# Substitutions in a nanobody designed against a Kocuria DUF6578 protein

The target is a DUF6578 domain-containing protein from Kocuria.

Target sequence: MEIFPGRRGRAHLSSWEQECCGSALRADETALVTLQSAPTMDEDLSGAPVDWLLVLHEDDGPGMPPAHRALVRVERVQEVRLLWQQVSADGVAWAVVPGSARLDDSGAMPGREELAGQEGGVDGWIVDLVILEDLGPQRW

Starting nanobody, numbered sequentially along the chain: QLQLVESGGGLVQAGGSMRLSCAASRNITNDILGWHRQAPGKQRELVAKIKLGATLYADSVKGRFTISRDNTKNTVYLQMNSLKVEDTAVYYCAAFDLDTRILYWGQGTQVTVSS

Predicted starting complex, target first:
Amino acid sequence: MEIFPGRRGRAHLSSWEQECCGSALRADETALVTLQSAPTMDEDLSGAPVDWLLVLHEDDGPGMPPAHRALVRVERVQEVRLLWQQVSADGVAWAVVPGSARLDDSGAMPGREELAGQEGGVDGWIVDLVILEDLGPQRW
Amino acid sequence: QLQLVESGGGLVQAGGSMRLSCAASRNITNDILGWHRQAPGKQRELVAKIKLGATLYADSVKGRFTISRDNTKNTVYLQMNSLKVEDTAVYYCAAFDLDTRILYWGQGTQVTVSS
Repeated sequence: MEIFPGRRGRAHLSSWEQECCGSALRADETALVTLQSAPTMDEDLSGAPVDWLLVLHEDDGPGMPPAHRALVRVERVQEVRLLWQQVSADGVAWAVVPGSARLDDSGAMPGREELAGQEGGVDGWIVDLVILEDLGPQRW
Repeated sequence: QLQLVESGGGLVQAGGSMRLSCAASRNITNDILGWHRQAPGKQRELVAKIKLGATLYADSVKGRFTISRDNTKNTVYLQMNSLKVEDTAVYYCAAFDLDTRILYWGQGTQVTVSS
């Protein structure tokens, strides 16, 4: 995990996680976040190469790197929208259309309360950030 | 291909409890699993999600609902306590297969909470 003051990078957060439990983040603000290394993030899902995952809860599965709490400056927020295609005749199976990710600069990632009042269609977010301070391993 | 079959829904009085089950046709240990719900005239919304040991809950159900799983039975559960009339909805099981990147849905089970 390369977390050190002045380190720039990108983080991804899925809409499922933000809709549940996420706080708002805005460009040009300082925030406390929890980051996990993302060495094999599928770019068809994230829409761009990323360095980290933003995590909101413990994930202790096989191969998951440790999470670190960090103070960051948020530089950019983009929405990720994916196209989904039906891949079964009965409509119960859906796949992301490869290469379909669209990134739109939004300036902010709404918190869960604001998202509950909005139409869907956002599948995730990309957050560009600068590490200000590594606060050490996230304790759950 | 993955099949998901929900069961356990029905009619329950407000304040009551109910447990939903979702049986999967294969091992789901590494899938992202969730429960969503859709009330009449409303959009489908996330209720709970589980990946390995990590869980997420919608604020509206936090403290009342618990997602869990039994990998030996290929089954995911939603324990619903302190049920409210606004919990009335069709509940859907979902699984995201990380290897194939396919999202699977069950057909849904109706939960009706009466006052």

All structures and outcomes described here come from a predictive model rather than from measurement, and real binding may differ.

## 1. L56P/R101H

Compared with the starting nanobody, the L56P/R101H design is predicted to bind better, and it becomes the reference. In CDR3, Arg101 forms salt bridges with target Asp42 and Asp44, whereas His101 rests against target Met41 and Leu45. In CDR2, Pro56 keeps the leucine's contacts with target Cys20, Cys21 and His57 but not Glu17, which now pairs with binder Lys49. The gain cannot be assigned to either substitution alone.

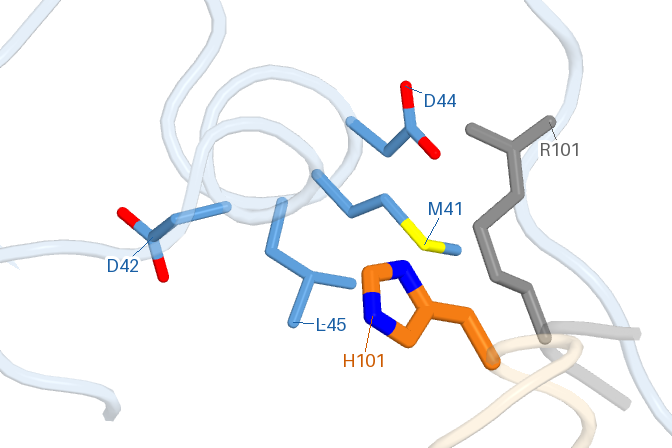
R101H beside target Met41, Asp42, Asp44 and Leu45, with the old side chain in gray, the new one in orange and target residues in blue. In every panel, a dashed line is a polar contact in that particular model; some don't hold up in repeat predictions, and the text doesn't count them.

## 2. I32K/L52S

With I32K/L52S, the nanobody is expected to bind more tightly, and both substitutions are carried forward. Lys32 in CDR1 retains the contact with target Trp16, adds a hydrogen bond to Ser14 and takes over the Glu17 salt bridge from binder Lys49. In CDR2, the contact of Leu52 with target Met64 gives way to a hydrogen bond from Ser52 to target Asp59. Polar groups plausibly suit this acidic surface, though the two effects are not separated.

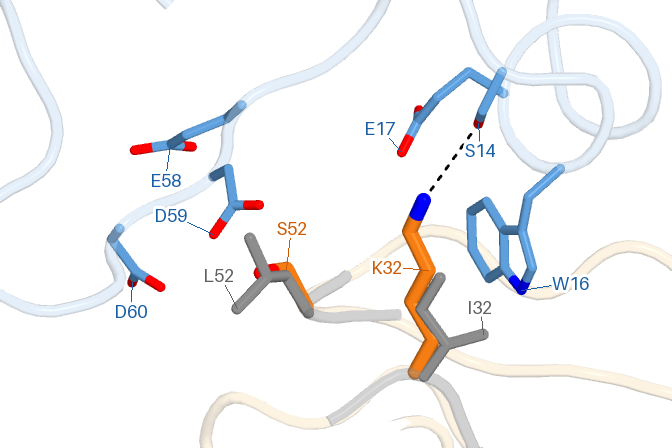
I32K and L52S near target Ser14, Trp16, Glu17 and Asp59, with the old binder laid onto the new pose.

## 3. I102M

I102M reduces predicted binding, so the reference stands. Ile102 in CDR3 touches target Ala93, while methionine reaches Val87, Trp94 and Ala95. The wider reach brings no benefit, perhaps because a flexible chain suits this stretch of target strand less well than a β-branched one.

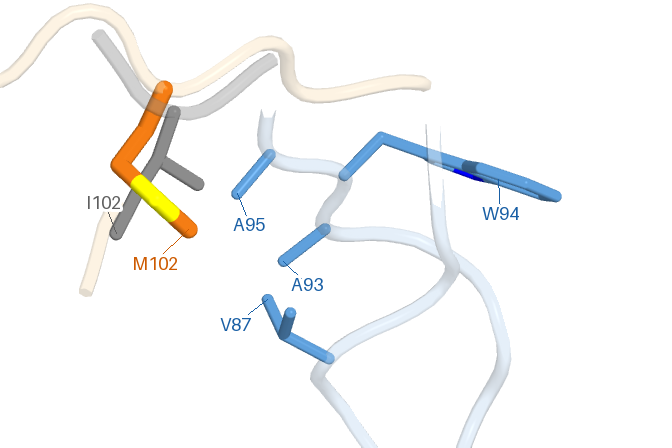
I102M with target Val87, Ala93, Trp94 and Ala95.

## 4. I50W/L103F

Swapping in I50W/L103F is expected to leave the nanobody a weaker binder. Ile50 in CDR2 only grazes target Trp16, and tryptophan finds no consistent partner. In CDR3, Phe103 keeps the leucine's backbone hydrogen bond to target Trp94. The contacts do not explain the decline.

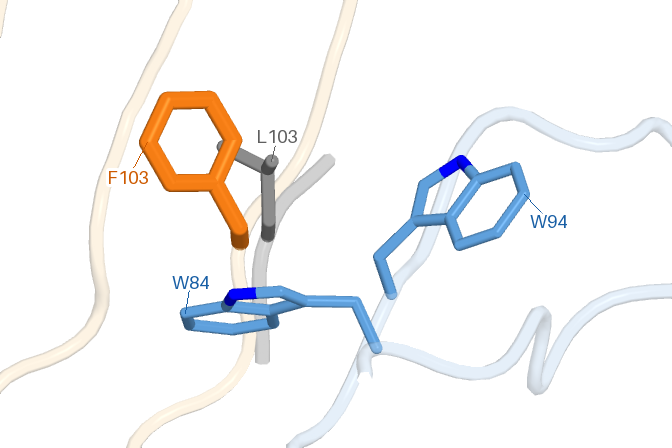
L103F with target Trp84 and Trp94.

## 5. S52M/F96M

Against the reference, the modelled binding of S52M/F96M is far worse. Met52 lies against target Asp60 but lacks the serine's hydrogen bond to target Asp59. In CDR3, Phe96 sits against target Leu45 and Trp84, whereas Met96 merely brushes Trp84. Losing the hydroxyl, the aromatic ring or both could be responsible.

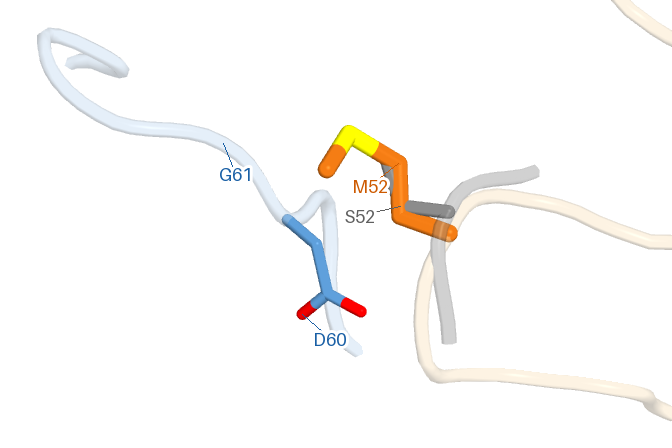
S52M near target Asp60 and Gly61, with the old binder overlaid on the new pose.

## 6. K51Y/H101R

With K51Y/H101R, the nanobody is predicted to bind much more loosely. Lys51 in CDR2 contacts target Trp16 and forms a salt bridge with target Asp59, which the uncharged tyrosine scarcely reaches. Arg101 keeps only target Leu45 of the histidine's partners, losing Met41 and Asp44, and binder Phe96 also parts from Leu45. Both sites may therefore contribute.

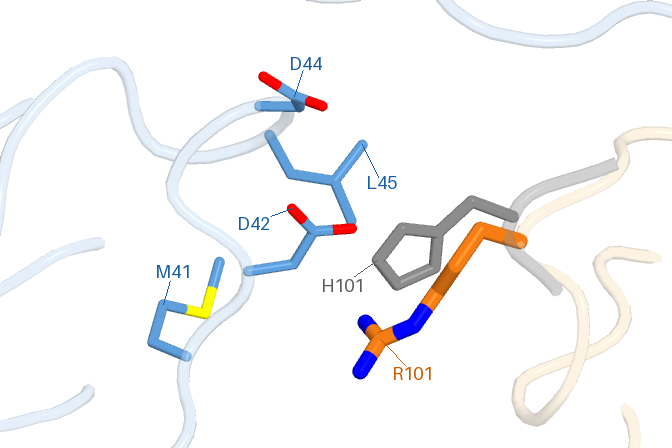
H101R with target Met41, Asp42, Asp44 and Leu45.

## 7. K49Y

K49Y boosts predicted binding and enters the reference. Lys49 in CDR2 touches target Trp16 and pairs with Glu19. Tyrosine gives up that salt bridge and lies against target Trp16, Glu17 and Cys20, suggesting that a broad ring serves this helical patch better than a charge. Elsewhere, binder Ala94 meets target Trp16, and binder His101 gains a backbone hydrogen bond with target Val96.

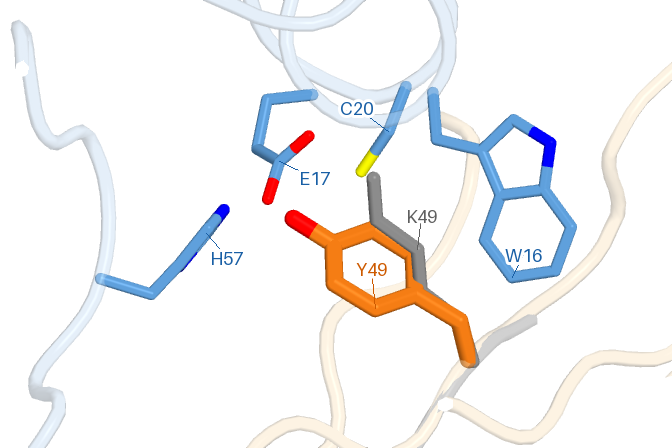
K49Y near target Trp16, Glu17, Cys20 and His57, with the old binder overlaid on the new pose.

## 8. G34R/Y104F

Introducing G34R/Y104F is expected to give a much weaker binder. In CDR3, Phe104 contacts target Ala93 just as tyrosine does. In CDR1, Arg34 presses against target Trp16, which glycine hardly touches, while binder His36 loses its Trp16 contact and binder Lys32 its hydrogen bond to target Ser14. Crowding around the tryptophan is a plausible cause, although Arg34 is not tested alone.

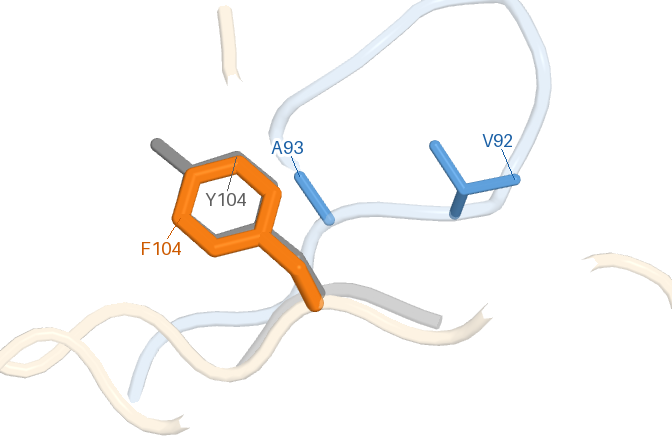
Y104F with target Val92 and Ala93.

## 9. K32M

The computed binding of K32M is about equivalent to that of the reference, which keeps its lysine. Methionine loses the hydrogen bond to target Ser14 but preserves the contact with Trp16. This suggests that the charge and hydrogen bond of binder Lys32 add little in this setting.

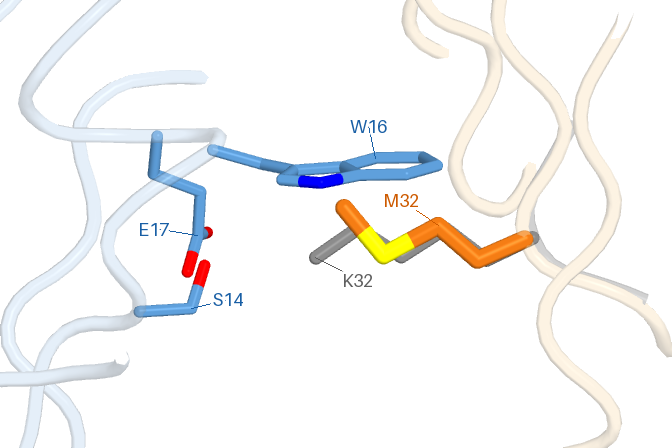
K32M with target Ser14, Trp16 and Glu17.

## 10. G53T

With G53T, the nanobody is predicted to bind more tightly, and this design becomes the reference. Gly53 in CDR2 makes only glancing contact with target Asp60, whereas threonine rests against it and forms a hydrogen bond. Neighbouring binder Ser52 gains hydrogen bonds to target Asp60 and the Gly61 backbone. The adjacent hydroxyls appear well matched to this acidic loop.

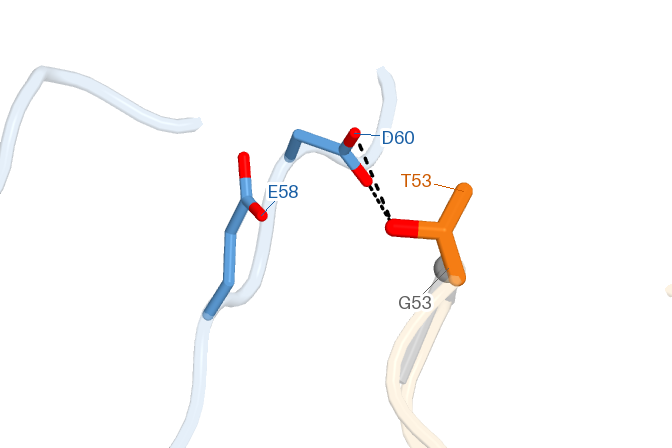
G53T with target Glu58 and Asp60.

## 11. Y49N

Y49N sharply reduces modelled binding. Asparagine touches target Trp16 and hydrogen-bonds to it, but lacks the tyrosine's contacts with Glu17 and Cys20. Binder framework residues His36 and Leu46 also lose contact with Trp16. A small polar group apparently cannot replace the ring's packing.

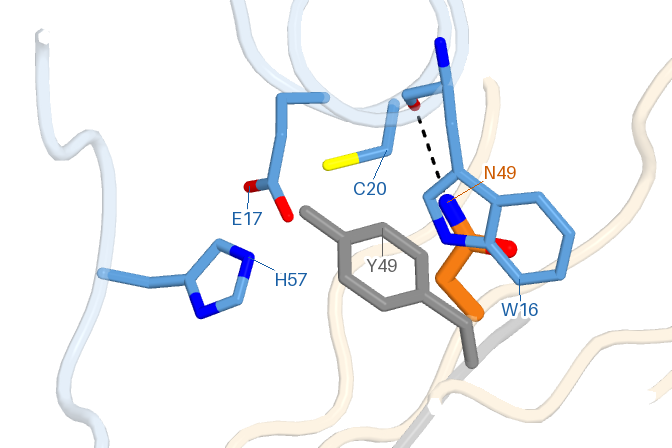
Y49N with target Trp16, Glu17, Cys20 and His57.

## 12. K51R/H101Y

Swapping in K51R/H101Y is expected to leave a much weaker binder. Arg51 stays positive, but its salt bridge goes to target Asp59, whereas Lys51 in this reference pairs with target Glu17. Tyr101 spreads across target Met41, Asp42, Asp44 and Leu45 and bonds to the Asp42 backbone, yet loses the histidine's packing and backbone hydrogen bond with Val96. Either rearrangement could account for the drop.

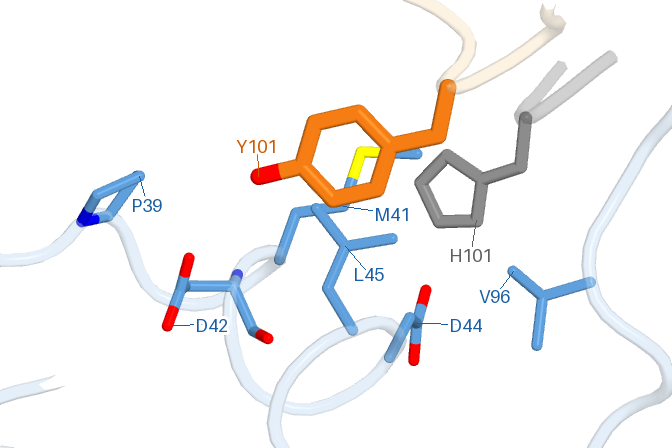
H101Y with target Met41, Asp42, Asp44, Leu45 and Val96.

## 13. I102S

Relative to the reference, I102S is predicted to bind worse. Binder Ile102 now sits against target Val87 and Ala95, while serine only skims Trp94 and Ala95. Together with the methionine result, this suggests a preference for a side chain that is both hydrophobic and compactly branched.

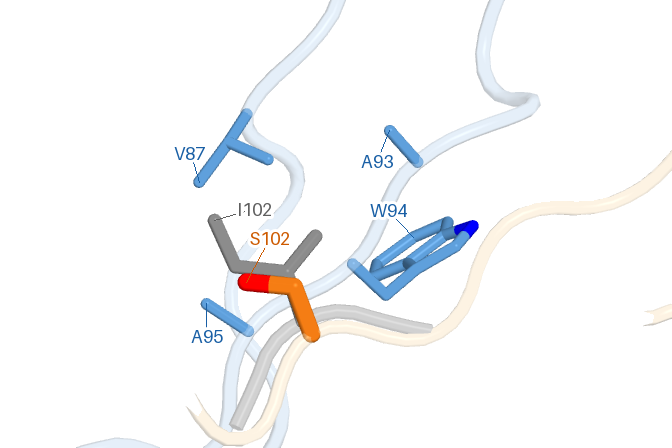
I102S with target Val87, Ala93, Trp94 and Ala95.

## 14. P56A/I102R

With P56A/I102R, modelled binding is much looser. Ala56 touches target Cys20 in place of the proline's partner, His57. Arg102 keeps target Val87 but loses Ala95, and adjacent binder His101 loses its backbone bond to target Val96. A charge probably fits this nonpolar patch poorly, though removing the rigid proline may also matter.

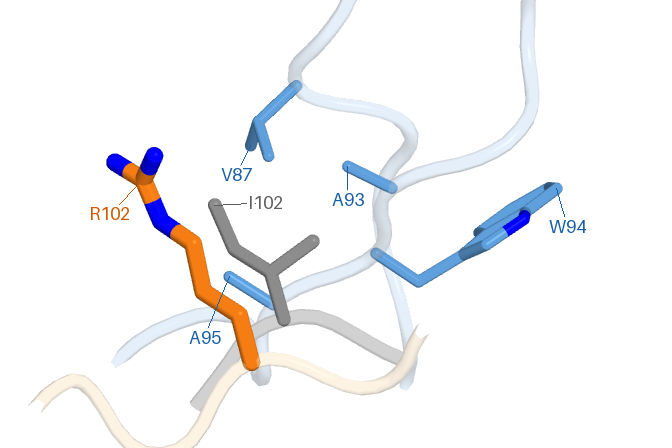
I102R with target Val87, Ala93, Trp94 and Ala95.

## 15. Y49D

Y49D greatly reduces predicted binding. Aspartate forms hydrogen bonds with target Trp16 and His57 but, like asparagine, gives up the tyrosine's contacts with Glu17 and Cys20. Its negative charge may be unwelcome near the target's glutamates. Neutral asparagine also fares badly, however, so lost packing is the simpler inference.

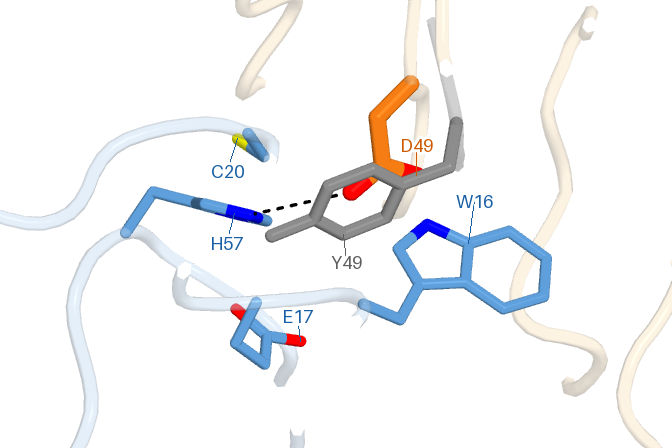
Y49D with target Trp16, Glu17, Cys20 and His57.

## 16. K51Y

Introducing K51Y alone is expected to make the nanobody a far weaker binder. Tyrosine still contacts target Asp59 but cannot form the lysine's salt bridge with target Glu17. Binder Lys32 takes up that pairing without rescuing the design, and binder Phe96 loses contact with target Trp84. The result suggests that lysine suits this acidic site and that its removal contributes to the decline in design 6.

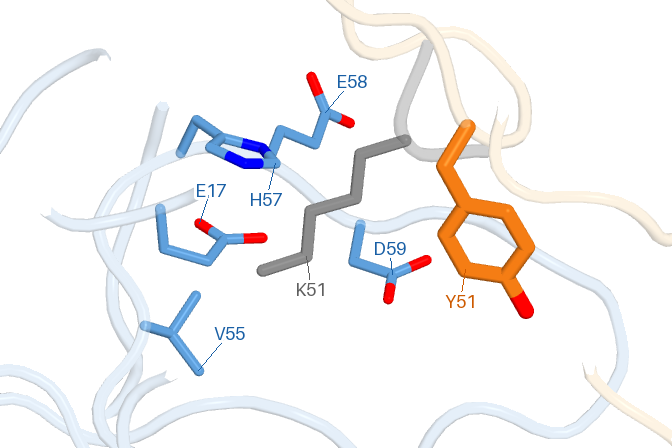
K51Y with target Glu17, Val55, His57, Glu58 and Asp59.

## 17. Y49K/P56G

Set against the reference, Y49K/P56G has worse computed binding. Lys49 bonds to the backbone of target Trp16 and pairs with Glu19, but lacks the ring's contacts with Glu17 and Cys20. Gly56 loses the proline's contact with target His57 and finds no lasting replacement. The pose also shifts, and binder His36 and Leu46 leave Trp16, so the cause is hard to localize.

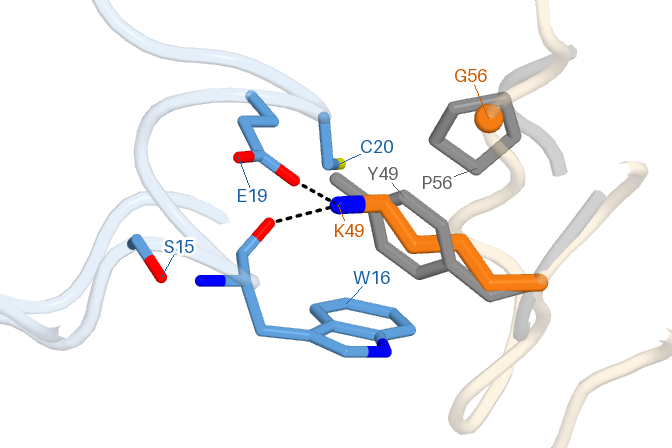
Y49K and P56G near target Ser15, Trp16, Glu19 and Cys20, with the old binder overlaid on the new pose.

## 18. Y49K/H101R

With Y49K/H101R, which restores two starting residues, the nanobody is predicted to bind much more loosely. Lys49 again trades packing against target Glu17 and Cys20 for a Glu19 salt bridge. Arg101 touches only target Leu45, losing the histidine's hydrogen bonds to Asp42 and the Val96 backbone. Both losses plausibly contribute.

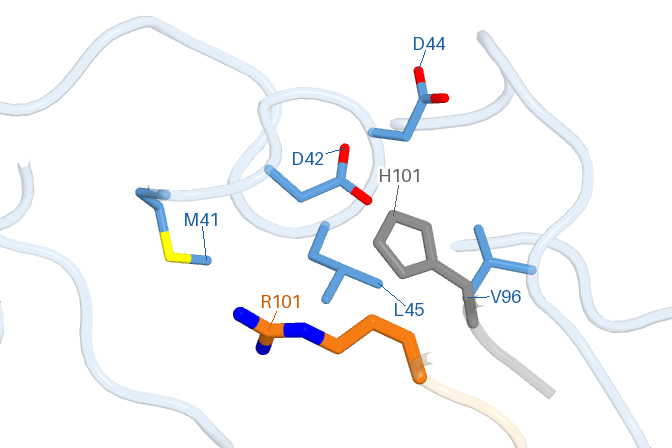
H101R with target Met41, Asp42, Asp44, Leu45 and Val96.

## Final design and target preferences

Design 10 is the best overall. It carries I32K/K49Y/L52S/G53T/L56P/R101H, has a confidently modelled interface and is predicted to bind far better than the starting nanobody.

Final sequence: QLQLVESGGGLVQAGGSMRLSCAASRNITNDKLGWHRQAPGKQRELVAYIKSTATPYADSVKGRFTISRDNTKNTVYLQMNSLKVEDTAVYYCAAFDLDTHILYWGQGTQVTVSS

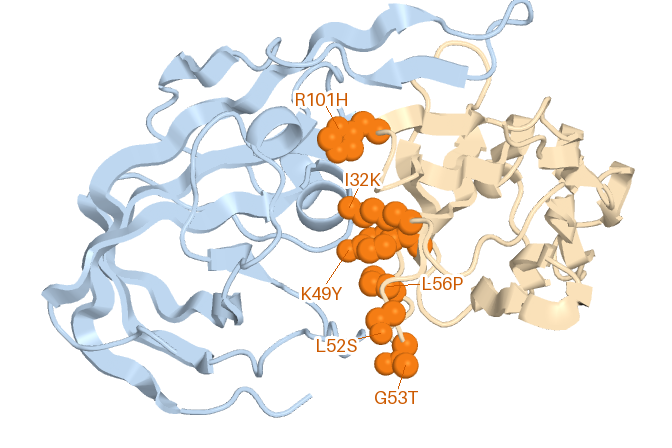
The whole final complex, with the target in pale blue, the binder in pale orange and side chains that differ from the start as orange spheres.

Around target Trp16, the predictions favor close packing, supplied by binder Lys32, His36, Leu46, Tyr49 and Ala94. At binder position 49, an aromatic ring outperforms lysine, asparagine and aspartate, despite their polar bonds. Position 32 accepts either lysine or methionine.

Facing target Glu17 and the acidic loop around target Asp59 and Asp60, they favor lysine at binder position 51 and small hydroxyl side chains at 52 and 53. Single substitutions support Lys51 and Thr53, while the evidence for Ser52 and nearby Pro56 comes only from pairs.

Along the target stretch from Val92 to Val96, the favored design forms backbone hydrogen bonds through binder His101, Leu103 and Trp105, with a branched hydrophobic residue at 102. Binder Phe96 covers target Leu45 and Trp84 nearby. Every replacement of His101 fares far worse, although each comes with a second substitution.

The predictions argue against removing the ring at binder position 49, replacing Lys51 with tyrosine, or placing a flexible or polar side chain at 102. Less certainly, they also disfavor added bulk at position 34, beside target Trp16.